The target is a DUF3791 domain-containing protein from an unclassified Fibrobacter.

Target sequence: MCTAKELEFSVFVIHKLASAWGKTPAEVYAVLNDTKILDDYLIPCYDTLHTMGSEAVTAELTDFARERGVAV

Starting nanobody, numbered sequentially along the chain: QVQLQESGGGLVQAGGSLRLSCAKSGRDIIFRTMGWFRQAPGKEREFVAAIKGSEGRTNYADSVKGRFTILRDKGMNTAYLQMNSLEPEDTAVYYCAAAPVRTRDESLYEFWGQGTQVTVSS

Structure prediction before any mutation:
Amino acid sequence: MCTAKELEFSVFVIHKLASAWGKTPAEVYAVLNDTKILDDYLIPCYDTLHTMGSEAVTAELTDFARERGVAV
Amino acid sequence: QVQLQESGGGLVQAGGSLRLSCAKSGRDIIFRTMGWFRQAPGKEREFVAAIKGSEGRTNYADSVKGRFTILRDKGMNTAYLQMNSLEPEDTAVYYCAAAPVRTRDESLYEFWGQGTQVTVSS
């Protein structure tokens, strides 16, 4: 179950990562979905992640994606 | 709904050992940090140990270095705190906690257990 706030935050983060990774938002979504980072991390951990600055969130997600084998 | 539950607390003589366990149940949420905090009577809750990331990097409070070891299982469902050479000053309620990010900052630990009492007698 995804609230409106979780959705809005996820879209915001996807666009930030798109800029950082040099990918389209659709490509970023596919990466986060395929790695389970979207469903098992970004959405359920909204309460903590949305309180962080966008640079900090971007860095954490980039690091996590790299741990899961993504070339970014 | 994610729940953290501590076990393994109790009464032990000074110099003794205990192993605390923290089990995660409910939703399959990925934590980037699992850690232990403790609170002695009349004192503020303090950081004890954390294990972070898939590589399992550990950090310890200075007061427990060399005596305590934090571990977790491969499934990431259970964390442990092995406590050796216990001293009366280690007497506290021990809390398991988890954070979505790599951190020692207590304010970023979103998920907390109920606590387990550890009492070290002289």

Every structure and binding effect described here is a computed prediction, not a measurement.

## E55->R and E110->K

When E55->R in CDR2 and E110->K in CDR3 are introduced into the starting nanobody, predicted binding improves. Both glutamates sat near acidic target residues, E55 by E67 and E110 by D47, and E110 also hydrogen-bonded to target T48. R55 makes no stable contact and K110 only grazes T48, so relief of charge repulsion is the likely benefit, though neither substitution can be credited alone. Binder R102 also trades its salt bridge with target E67 for one with E60. This variant becomes the running best.

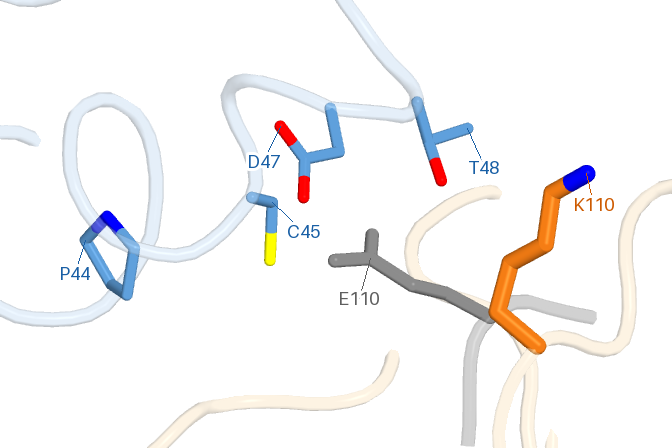
E110->K beside target D47 and T48, with the old side chain gray, the new one orange and target residues blue. The close-ups each come from a single predicted structure, whose polar contacts are dashed; the discussion ignores those that don't recur across predictions.

## R32->H

What is modeled here is R32->H in CDR1, and it appears to impair binding. The arginine lay against target Y41 and F64 while forming salt bridges with E60 and E67. Histidine is shorter and mostly neutral, so it probably cannot do both jobs, although this complex is too uncertain to read contacts from. R32 stays.

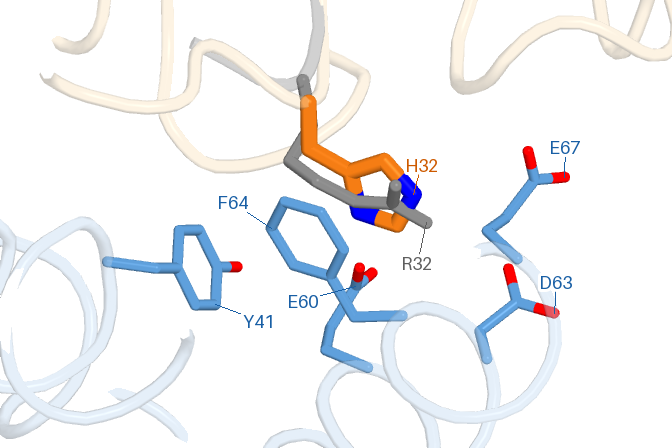
R32->H with target Y41, E60, D63, F64 and E67.

## R102->A

Predicted binding by the R102->A variant far surpasses that of the running best. This CDR3 arginine formed salt bridges with target E60 and D63 and a backbone hydrogen bond to E60, whereas alanine makes no lasting contact. Binder K52 now pairs with E60, and binder S54 loses its hydrogen bonds to E67. One reading is that R102 crowded an acidic patch better served by other basic residues. A102 is carried forward.

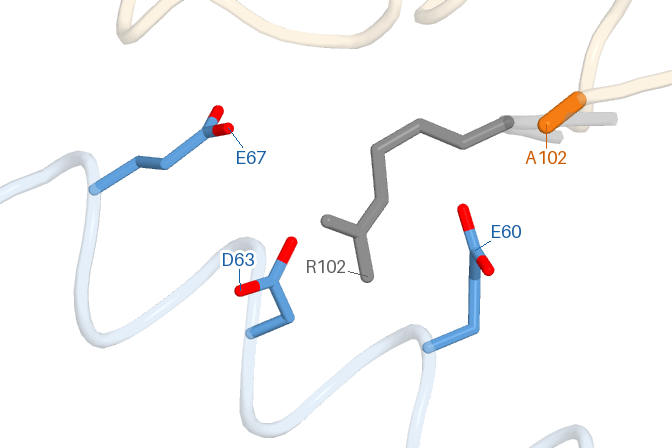
R102->A with target E60, D63 and E67.

## R104->D

With R104->D in CDR3, predicted binding is greatly weakened. Neither residue holds a contact with the target, so the effect looks indirect. Binder K52 loses its salt bridge to target E60, which bonds to the backbone of binder A102 instead, and binder S54 returns to E67. The charge reversal may shift the loop or repel the acidic surface. R104 is retained.

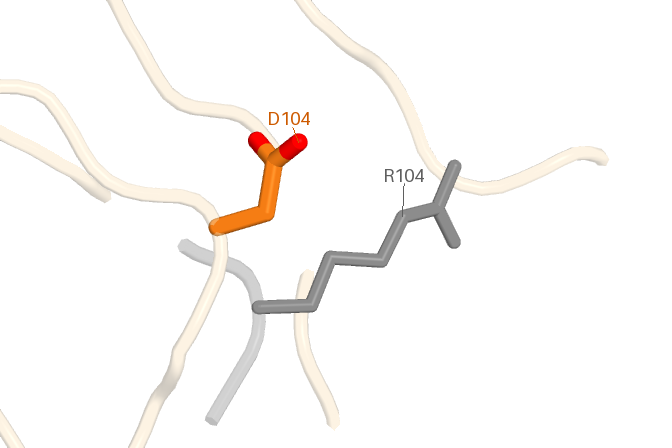
R104->D, with the old binder laid onto the new pose and no target residue near enough to draw.

## F31->I and S54->L

Modeled together, F31->I in CDR1 and S54->L in CDR2 appear to impair binding severely. F31 rested on target C45, a contact isoleucine does not keep. L54 packs against target E67 and makes a backbone hydrogen bond to it, where serine only brushed it. That added contact does not rescue the pair, and neither substitution is kept.

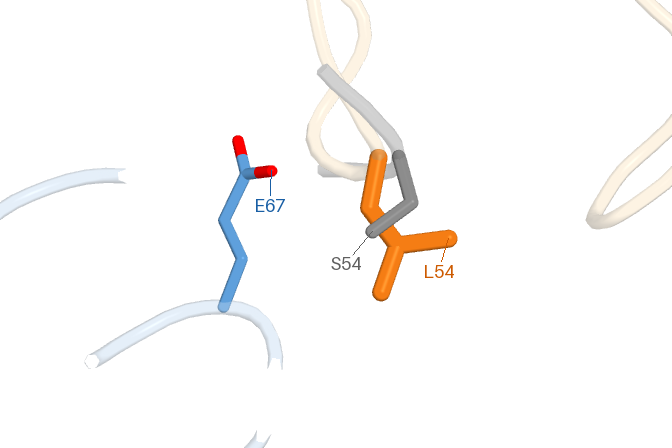
S54->L beside target E67.

## R32->K and V101->D

Predicted binding by the variant with R32->K in CDR1 and V101->D in CDR3 trails the running best by a wide margin. By now R32 bridges target E60, D63 and E67, bonds to the E60 backbone and lies against Y41 and F64, while V101 packs on target M52 and E60. Lysine lacks arginine's flat, multiply bonding head, and aspartate would put an acid beside E60. Either could be costly, but no reliable pose emerges to tell them apart. Both are dropped.

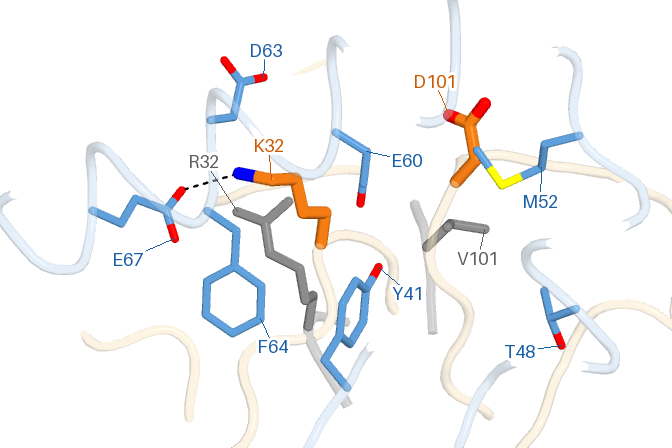
R32->K and V101->D with target residues including Y41, M52, E60 and F64.

## F31->I

When F31->I is introduced alone, predicted binding falls sharply. The contact with target C45 disappears again, so this substitution could account for the earlier pair's decline without S54->L. The shorter, branched isoleucine presumably cannot cover the surface the ring reaches. F31 stays.

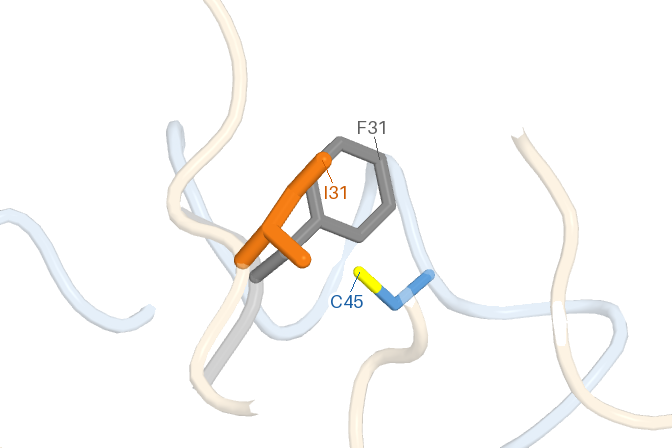
F31->I beside target C45.

## I29->H and I30->Y

The next model carries I29->H and I30->Y in CDR1, and they appear to impair binding greatly. I29 packed on target P44, which histidine no longer holds. I30 lay against target D40 and F64, its backbone hydrogen-bonded to that of D40. Tyrosine touches D40 and Y41 but loses both F64 and the backbone bond. Larger, more polar rings seem to unseat this stretch, and both isoleucines remain.

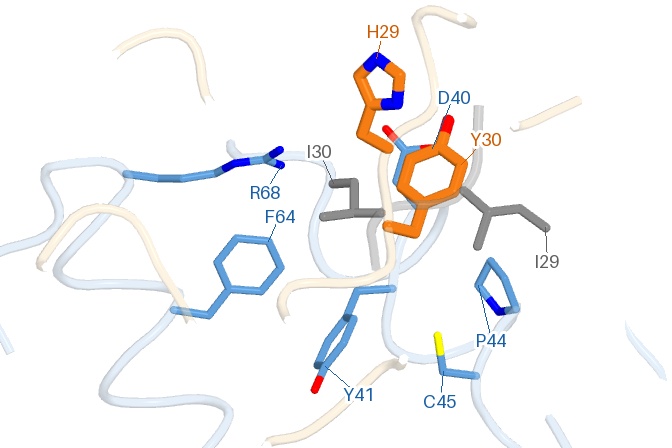
I29->H and I30->Y with target residues including D40, Y41, P44 and F64.

## P100->T

Predicted binding by the P100->T variant falls far short of the running best. This CDR3 proline packed on target C45 and T48, with a backbone hydrogen bond to Y41. The threonine variant cannot be placed with confidence, but the proline ring plausibly supplies both a nonpolar surface and the rigidity that aims that bond. P100 is kept.

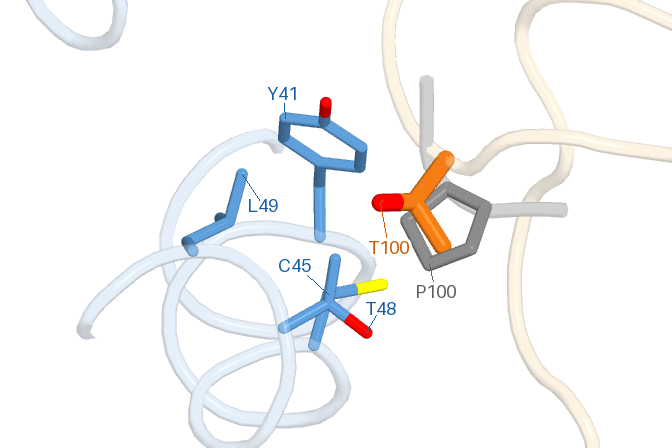
P100->T with target Y41, C45, T48 and L49.

## K52->G

When K52->G is introduced into CDR2, predicted binding is much weaker. Glycine cannot replace the lysine's salt bridge to target E60 and may also loosen the loop, though the resulting pose is too doubtful to confirm this. K52 stays.

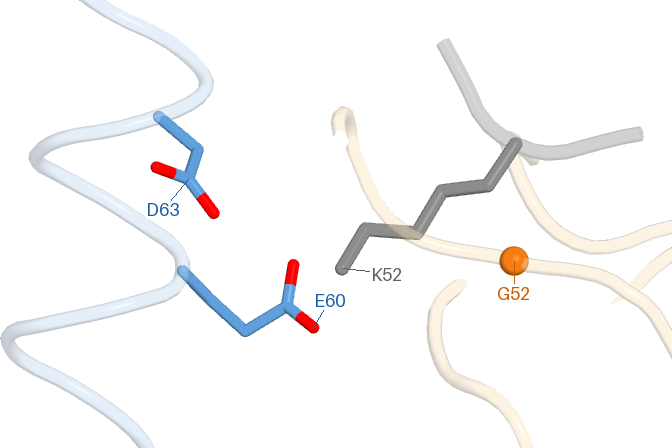
K52->G with target E60 and D63.

## D28->N and I30->R

In the model, D28->N with I30->R in CDR1 appears to impair binding badly. D28 only skimmed target D40, and asparagine makes no persistent contact. R30 lies on target Y41, P44 and C45, giving up isoleucine's packing on D40 and F64 and its backbone bond, while binder I29 slides from P44 to D40. The loop seems to slip out of register, although the two substitutions are not separated. Neither is adopted.

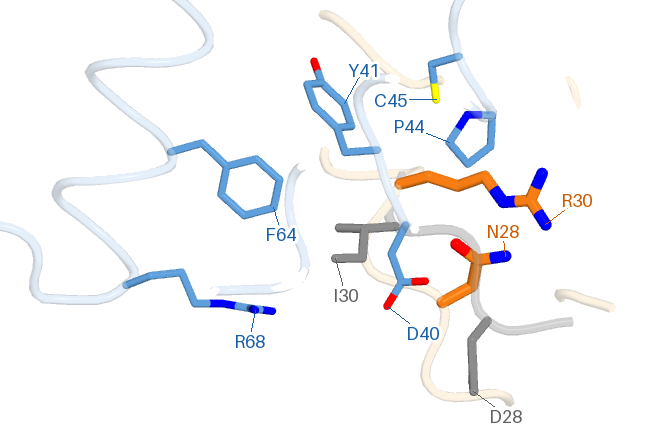
D28->N and I30->R with target residues including D40, Y41, P44 and C45.

## K52->L

Predicted binding by the K52->L variant trails that of the running best. Leucine loses the salt bridge to target E60 and finds no substitute. Since glycine fares worse still, side-chain bulk may help at this CDR2 position, but both results suggest that the charge matters. K52 remains.

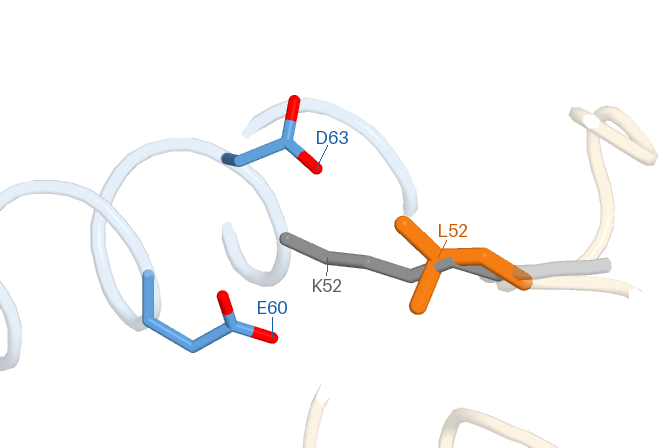
K52->L with target E60 and D63.

## R32->S and R57->Y

When R32->S in CDR1 and R57->Y in CDR2 are introduced, predicted binding drops steeply. Serine keeps only the contact with target F64 from the arginine's network, and Y57 gives up a salt bridge to target D63. Losing positive charge at the acidic patch is the likely cause, though the share due to R57 is unknown. Both arginines stay.

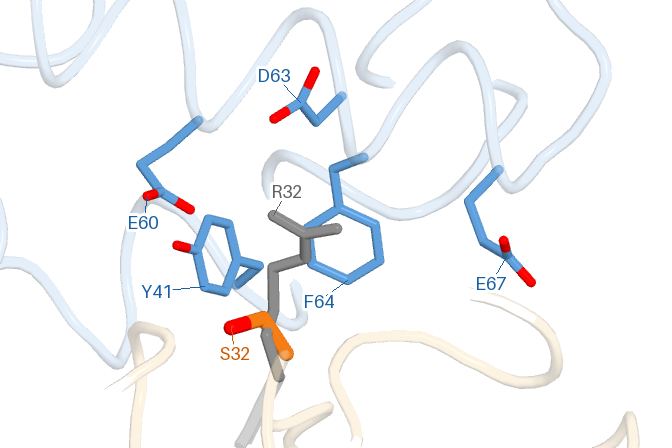
R32->S with target Y41, E60, D63, F64 and E67.

## S107->E

What is modeled in this case is S107->E in CDR3, and it appears to enhance binding. Neither side chain has a stable contact with the target, so the contacts do not explain the gain. Added negative charge is evidently not always penalized, and this variant becomes the running best.

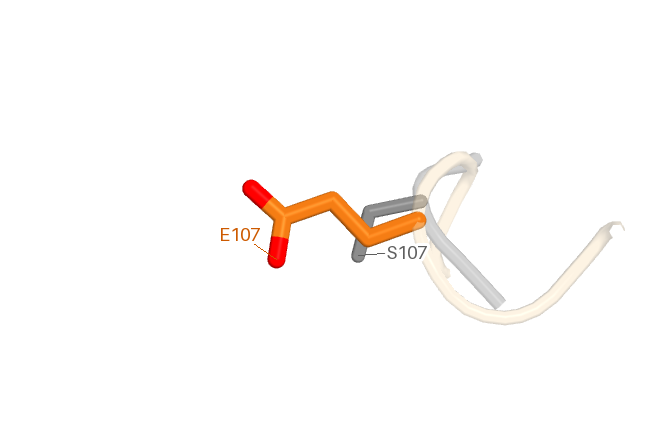
S107->E, with no target residue close enough to draw.

## I30->Y

Predicted binding by the variant with I30->Y alone is far below that of the running best. This time the CDR1 tyrosine keeps the backbone bond to target D40 and the packing on D40 and F64, and adds contacts with K36 and R68, including a hydrogen bond to R68. Binder D28, however, ends up near the like-charged D40. Extra contacts do not ensure a better fit, and the compact isoleucine probably seats the loop better. I30 is retained.

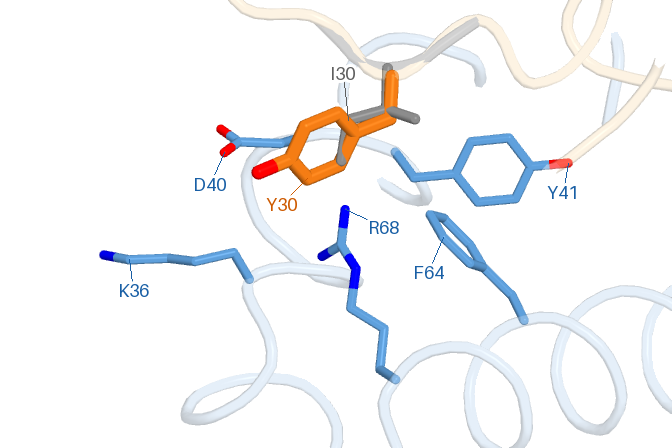
I30->Y with target K36, D40, Y41, F64 and R68.

## L108->A

With L108->A in CDR3, predicted binding weakens. Leucine made only glancing contact with target T48, which alanine loses. That seems too little to explain the result, so leucine may also support the loop's shape. L108 stays.

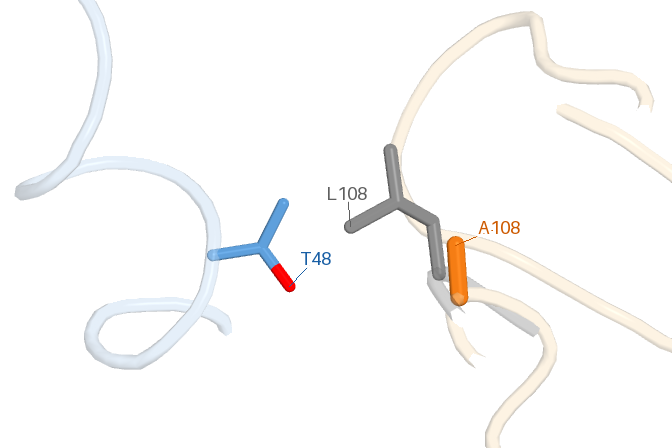
L108->A beside target T48.

## L108->I and K110->P

Modeled as a pair, L108->I and K110->P in CDR3 appear to impair binding strongly. Both light contacts with target T48 vanish. Binder K52 loses target E60, which bonds to the backbone of binder A102 instead, and binder D28 nears target D40. Proline and a branched side chain could reshape the loop, but neither is tested alone, and neither is kept.

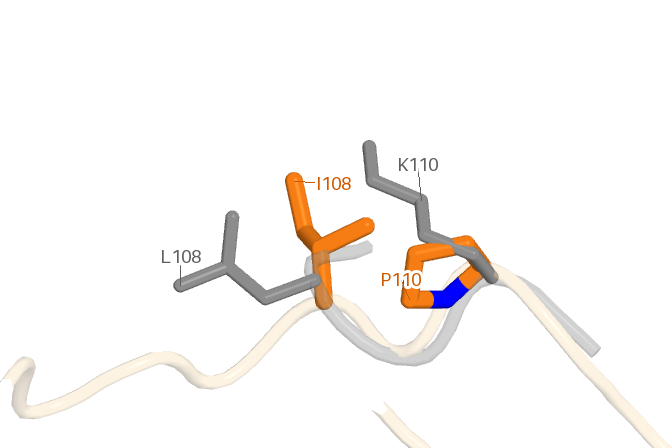
L108->I and K110->P, with the old binder laid onto the new pose and no target residue near enough to draw.

## What the target wants

The best design overall carries E55->R, R102->A, S107->E and E110->K. Its interface is modeled with confidence, and it is predicted to bind far better than the starting nanobody.

Final sequence: QVQLQESGGGLVQAGGSLRLSCAKSGRDIIFRTMGWFRQAPGKEREFVAAIKGSRGRTNYADSVKGRFTILRDKGMNTAYLQMNSLEPEDTAVYYCAAAPVATRDEELYKFWGQGTQVTVSS

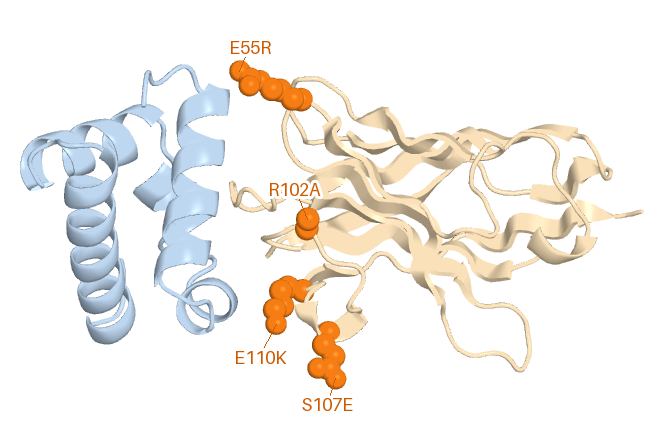
The final complex, with the target pale blue, the binder pale orange and side chains that differ from the start as orange spheres.

The predictions favor nonpolar packing beside a few well-placed positive charges. In CDR1, they favor compact aliphatic residues at 29 and 30, against target P44, D40 and F64, and an aromatic ring at 31 over C45. In CDR3, P100 meets target Y41, C45 and T48, and a small hydrophobe at 101 covers M52, though positions 29 and 101 were changed only in pairs. The target's acidic E60, D63 and E67 call for arginine at binder position 32 and lysine at 52, with a small neutral residue at 102. Around this core, R104, E107 and L108 are favored for reasons the contacts do not reveal.

The predictions argue against acids facing the target's carboxylates, long or aromatic side chains at binder position 30, and changes that pull K52 from target E60. They also caution against judging a substitution by the contacts it adds, since the largest predicted gain comes from removing an arginine that was making salt bridges.